# Substitutions in a minibinder against a thermonuclease family protein

The target is a thermonuclease family protein from Alphaproteobacteria.

Target sequence: MLVLGAQEHMTPATRVTGPARVIDGDTLVIGGRRIRILGIDAPERDQTCHDAAGETWTCGGAARQALAARIARQPVSCHVAGPDRYGRDLARCSTGGTNLAAWLVREGWAVPAGEEQGRYRAAAREAEARGAGMWRGSFMRPADWRRAGDRPHREGADDER

Starting binder: MSKKEKLKIVKELKKKLKYKKGPDRLYIKRLIRMMDRIVKLGKMSDKEFKRYYRFVKRMLKKR

Computed backbone of the complex, before any changes:
């Protein structure tokens, strides 16, 4: 028996395969199911980054477009591992034999995050070394972007300046 | 807030960075350098500057 992670120890395998609609750099819809790619965090749709010269660019939109382009018209196959704390389906996804999480991280469109993040640390180091994607300059980690920007009214109780 | 005032604040953040320890230090350093560059380019609004300043200041309070 090959040890391929937890494949033989997964909960009932829920395989979802088909055309994917890309919501953002780490979220897909396949067959009406909203799938969150496990082990990574991509920039939010409204997130901006900065290049080496300090110019602002829309890295959230770029990450979404990069994922859509990588998928093109190929089917995406996902193995659902379970829900996140919000009830979304967390899954490991591939297209054309390519692990999408690994590809996104290696190309600099996502960072390792969450339970399986250790699987992608080498890819992240490669992306940083090459200046790929978001690594062409500086960026706020997606979780920090959400935290800094989410709930501006409620956190804005201290925003009266 | 003038460009000069923003740069003064960035300079103080750089001073506080010297006392920041732990795995986030490099990340925070990169954000401060970004703020410095964008303010020098004249491309950081008061709203954007305050957002980044509050976040970085909070991170610099962590040990």

All structures and binding outcomes here come from computational prediction, not from measurement.

## D24→E/Y27→V/F55→W

In the starting binder, our first template, loop residue D24 forms a salt bridge with target R141. Y27, in helix 2, packs against target R141 and D144, hydrogen bonding to the former's backbone and to the latter. F55, in helix 3, rests on target M140 and D144.

The mutant is predicted to impair binding severely and is dropped. It has no reliable placement. Valine cannot reproduce tyrosine's reach or hydroxyl, a plausible cause, though the other substitutions may contribute.

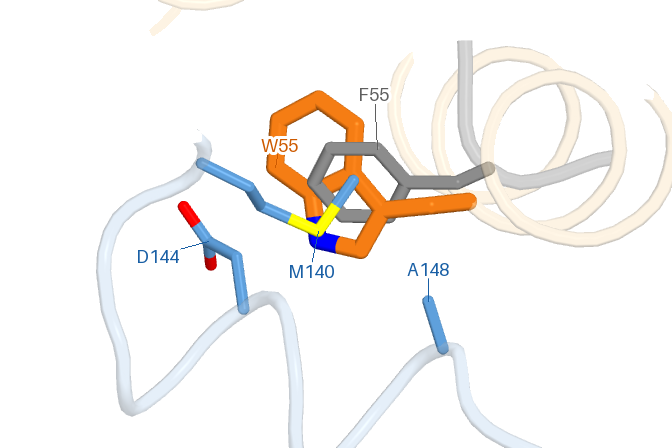
F55→W near target M140, D144 and A148, with the old side chain gray, the new one orange and target residues blue. Each close-up shows one of several predicted models, with close polar atoms joined by dashes; the text goes by what most predictions agree on, which may be fewer bonds.

## R37→L

R37, in helix 2, only grazes target loop residues A52 and A53. Leucine is predicted to improve binding, and this mutant becomes the template.

L37 also brushes target G54, which binder I38 now packs against, while binder R58 approaches the like-charged target R147. A nonpolar side chain probably suits this alanine and glycine surface better than a charged one.

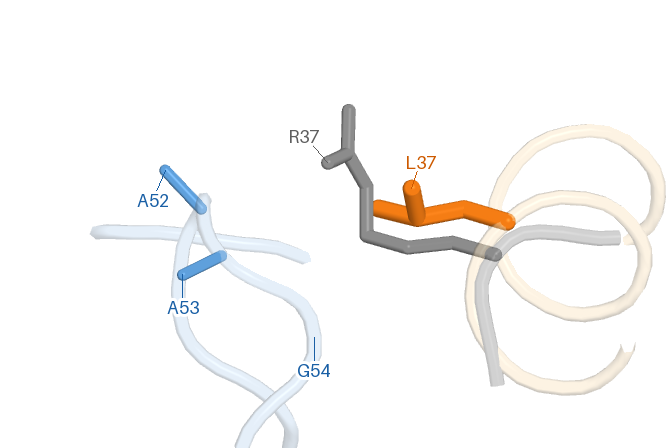
R37→L beside target A52, A53 and G54.

## K43→D

Loop residue K43 lies against target E55 and forms a salt bridge with it. Aspartate is expected to hurt greatly, so lysine stays.

No dependable pose emerges. The likely reason is that reversing the charge turns attraction to E55 into repulsion.

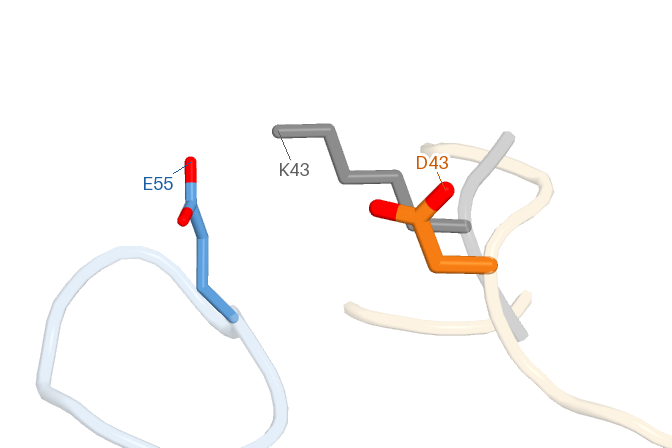
K43→D with target E55.

## Y27→Q/R51→D/Y52→Q

Y27 now contacts target M140 as well as R141 and D144. In helix 3, R51 packs against target W145 and A148 and hydrogen bonds to the W145 backbone, while Y52 touches target H50 and M140.

This mutant is expected to be a much weaker binder and is discarded. Its position on the target is uncertain. Shorter polar side chains presumably sacrifice considerable packing, but we cannot apportion the damage.

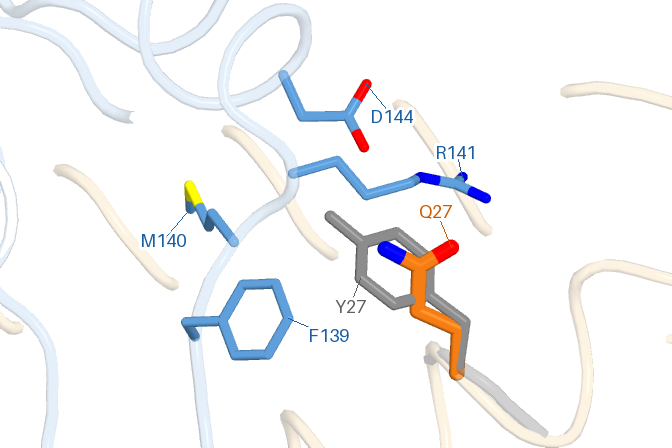
Y27→Q near target F139, M140, R141 and D144, overlaid on the template's pose.

## R30→Y/I38→V/L41→A/F55→M

Along helix 2, R30 pairs with target E128, I38 packs against target H50 and G54, and L41 skims target A53. F55 covers target M140 and D144.

The combination is computed to be strongly unfavorable, leaving the template unchanged. Y30 trades its salt bridge for packing on target S138 and a hydrogen bond to the target F139 backbone. V38 loses G54, A41 still skims A53, and M55 adds target A148. Binder D24 also loses its salt bridge, so weakened charge pairing may outweigh the new contacts.

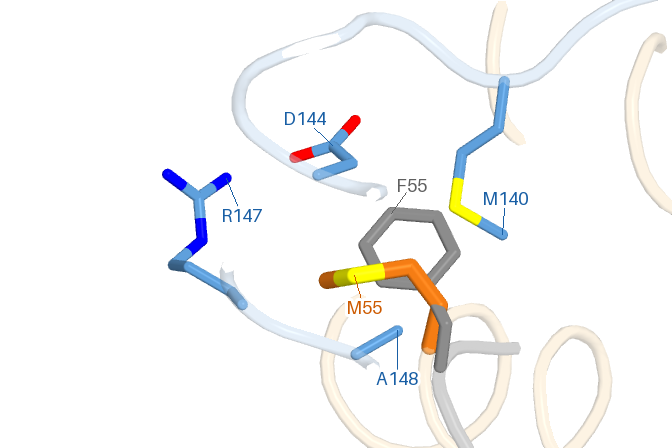
F55→M among target M140, D144, R147 and A148.

## R30→K

Here the salt bridge partner of target E128 changes alone. Predicted binding is essentially unchanged, and the template keeps arginine.

K30 preserves the bridge, suggesting that either long, positive side chain can serve.

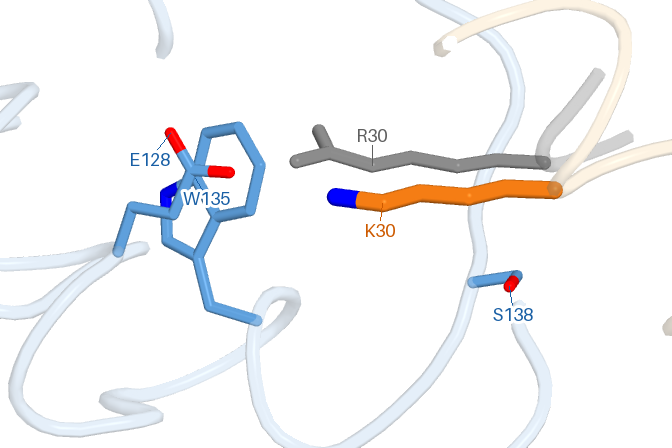
R30→K with target E128, W135 and S138.

## Y52→D

The ring of Y52 packs against target H50 and M140. Replacing it is predicted to impair binding sharply, and Y52 is retained.

D52 makes no lasting target contact, and the binder docks differently. A short, charged side chain apparently cannot replace the ring that links these two parts of the target.

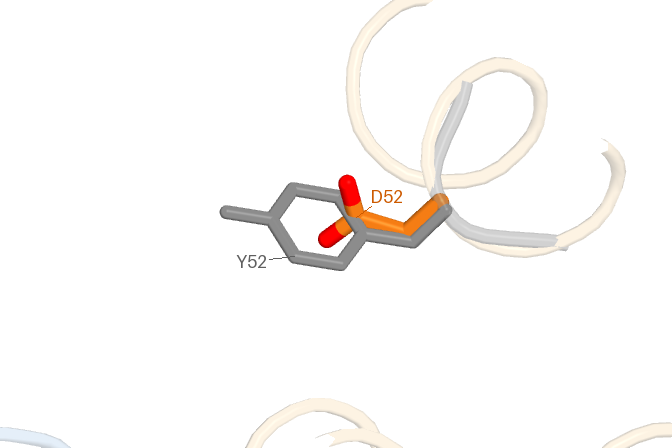
Y52→D, with the template binder overlaid on the mutant's pose and no target residue near enough to draw.

## R33→N/I38→V/M59→Y

I38 lies against target H50 and G54, whereas R33 in helix 2 and M59 in helix 3 have no consistent target partners. Together the substitutions are expected to help, and all enter the template.

V38 keeps the same partners, and N33 and Y59 remain unengaged. The contacts do not explain the gain.

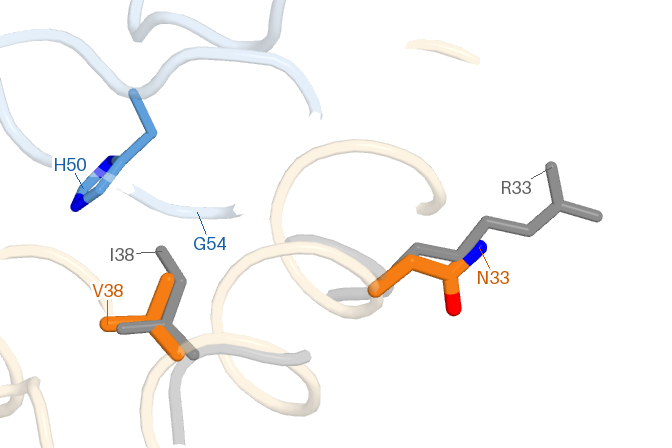
I38→V and R33→N, shown with target H50 and G54.

## M34→A

M34, in helix 2, packs against target H50 and S138. Alanine is computed to be about neutral and is not adopted.

A34 retains only a faint contact with S138, while binder R54 gains packing on target A148. Either methionine contributes little or the new contact compensates.

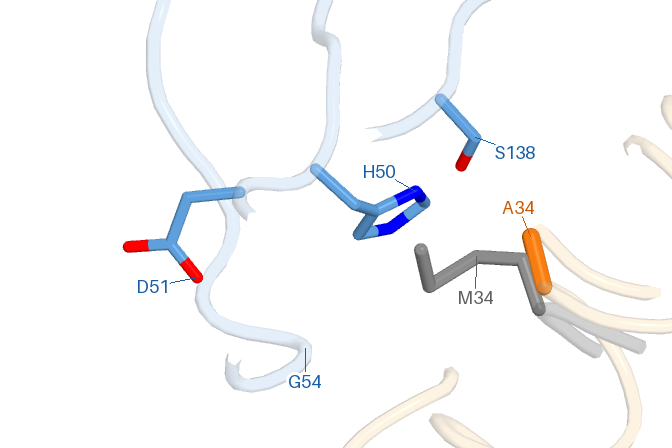
M34→A near target H50, D51, G54 and S138.

## L41→K

L41 lightly touches target A53. Lysine is expected to make little difference, so leucine remains in the template.

K41 hydrogen bonds to the A53 backbone. Such a bond may gain little if it merely replaces one with water.

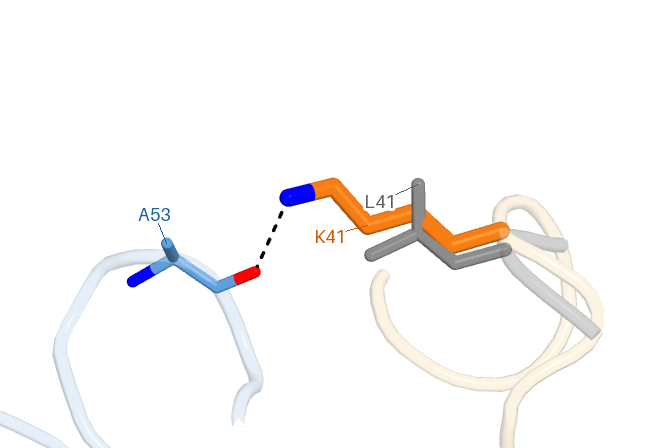
L41→K beside target A53.

## R30→I/R51→K/F55→M/R58→K

R30 pairs with target E128, R51 engages target W145 and A148, and F55 sits on target M140 and D144. R58, in helix 3, just reaches target R147.

A far weaker binder is expected, and the mutant is set aside. The model cannot place it reliably. Isoleucine cannot pair with E128, and lysine offers fewer hydrogen bond donors than arginine at 51; either could matter.

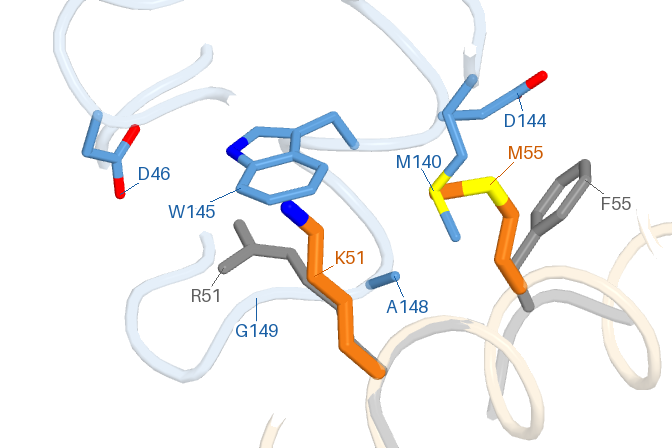
R51→K and F55→M near target D46, M140, D144, W145, A148 and G149, overlaid on the template's pose.

## Y27→I/M44→R/E48→Q/F55→L

Y27 and F55 share target M140 and D144, and Y27 also holds target R141. Loop residue M44 grazes target H50, to which E48 in helix 3 hydrogen bonds.

These substitutions are predicted to impair binding heavily, and none is kept. No convincing complex results. Losing tyrosine's ring and hydroxyl is again a suspect, although the changes around H50 cannot be excluded.

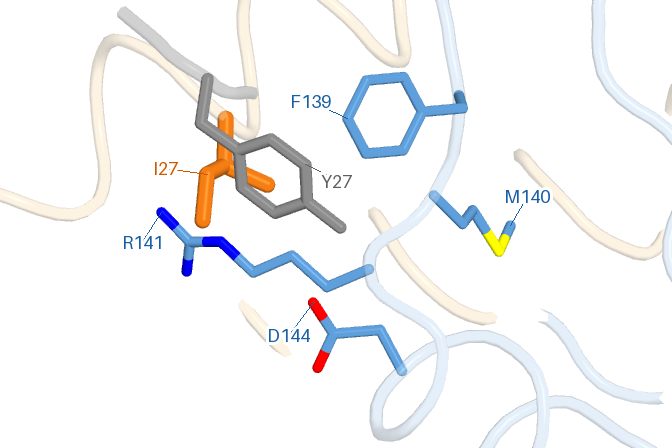
Y27→I near target F139, M140, R141 and D144, overlaid on the template's pose.

## Y27→M/M34→S/V38→L/M44→Y

Besides Y27, with its contacts to target M140, R141 and D144, this mutant alters neighbors of target H50. M34 also touches target S138, V38 also touches target G54, and M44 makes only slight contact.

The set is expected to hurt badly, so the template stands. The docking is unresolved. Since M34→A is tolerated, shortening that residue seems a less likely cause than losing Y27 or crowding H50.

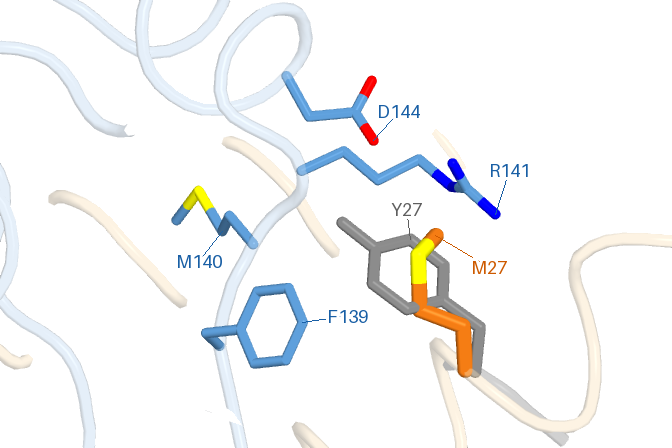
Y27→M with target F139, M140, R141 and D144.

## K20→F/L41→K/F55→V/Y59→H

Loop residue K20 and helix residue Y59 have no stable target contacts. L41 brushes target A53, and F55 packs against target M140 and D144.

The mutant is computed to be favorable and becomes the template. F20 stays unengaged, and V55 keeps both partners, so position 55 evidently need not be aromatic. K41 bonds to the A53 backbone and forms a salt bridge with target E55, while binder K43 loses its packing there but keeps its bridge. H59 packs against and hydrogen bonds to D144. Binder R51 and R58 gain packing on target M140 and R147, respectively.

The smaller valine may let helix 3 settle closer. L41→K alone was neutral, and no single substitution can claim the gain.

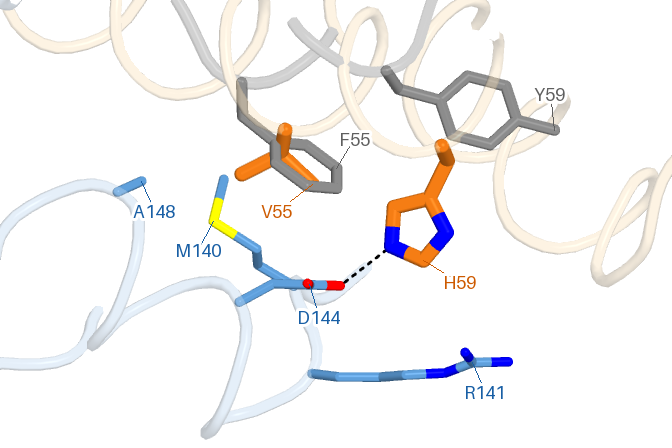
F55→V and Y59→H with target M140, R141, D144 and A148.

## D24→R/Y27→M/K43→R/R51→K

D24 and K43 form salt bridges with target R141 and E55, respectively. Y27 engages target M140, R141 and D144, while R51 packs against target M140, W145 and A148 and bonds to the W145 backbone.

This mutant is expected to be a weaker binder and is not carried forward. R24 presses a positive charge against R141, and M27 keeps only its packing on R141. K51 still packs but loses the hydrogen bond. R43 preserves its bridge, so the other substitutions are likelier causes.

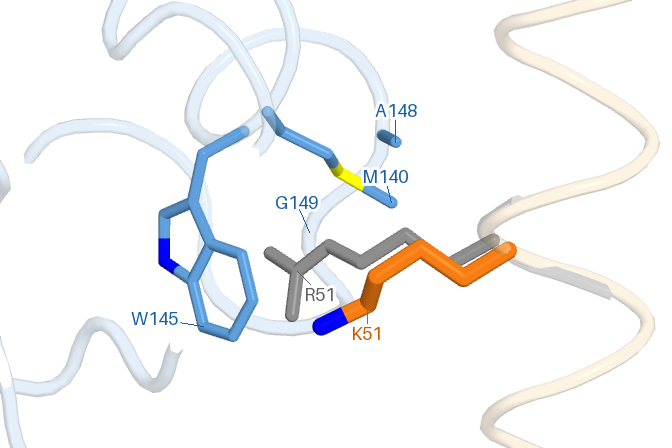
R51→K with target M140, W145, A148 and G149.

## K14→R/V38→L/H59→M

K14, in helix 1, has no regular target contact. V38 rests on target H50 and G54, and H59 packs against and hydrogen bonds to target D144.

The substitutions are predicted to impair binding, and the template is kept. R14 remains unengaged, while M59 only grazes target R141 and D144. L38 keeps its partners, but binder L37 loses its packing on target A53 and G54. The missing hydrogen bond, or leucine nudging helix 2 away, could account for the decline.

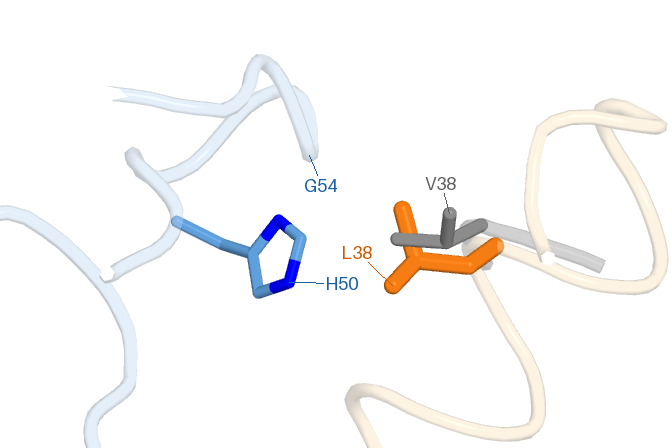
V38→L against target H50 and G54.

## The resulting design and what the target favors

The best design carries K20→F/R33→N/R37→L/I38→V/L41→K/F55→V/M59→H. It is predicted to bind far better than the starting binder, with a confidently modelled interface.

Final binder: MSKKEKLKIVKELKKKLKYFKGPDRLYIKRLINMMDLVVKKGKMSDKEFKRYYRVVKRHLKKR

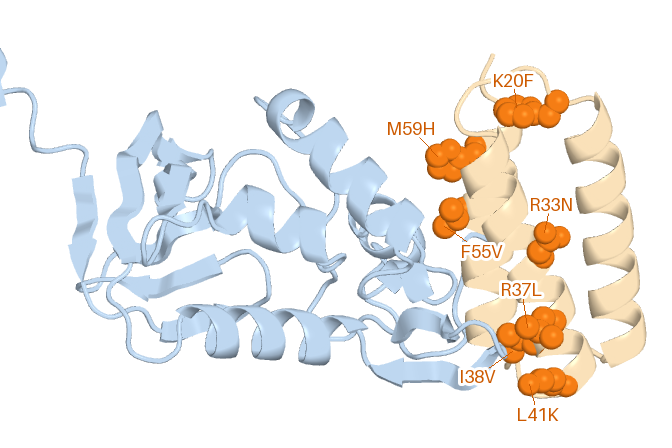
The final complex, with the target pale blue, the binder pale orange and side chains that differ from the start as orange spheres.

The predictions favor tyrosines at binder positions 27 and 52, both packing on target M140, with Y27 hydrogen bonding to target R141 and D144 and Y52 to target H50. Every mutant lacking Y27 fares worse, though it never changes alone. Around these rings, the favored charges complement the target: aspartate at 24 for R141, arginine or lysine at 30 for E128, and a positive side chain at 43 for E55. Arginine at 51 supplies a bond to the target W145 backbone that lysine misses.

Leucine at 37 suits target A53 and G54. Valines at 38 and 55, lysine at 41 and histidine at 59 are supported only in combinations, while position 34 tolerates alanine. The predictions argue most directly against aspartate at 43 or 52, and more tentatively against replacing Y27, removing the positive charge at 30, or placing arginine at 24 or leucine at 38.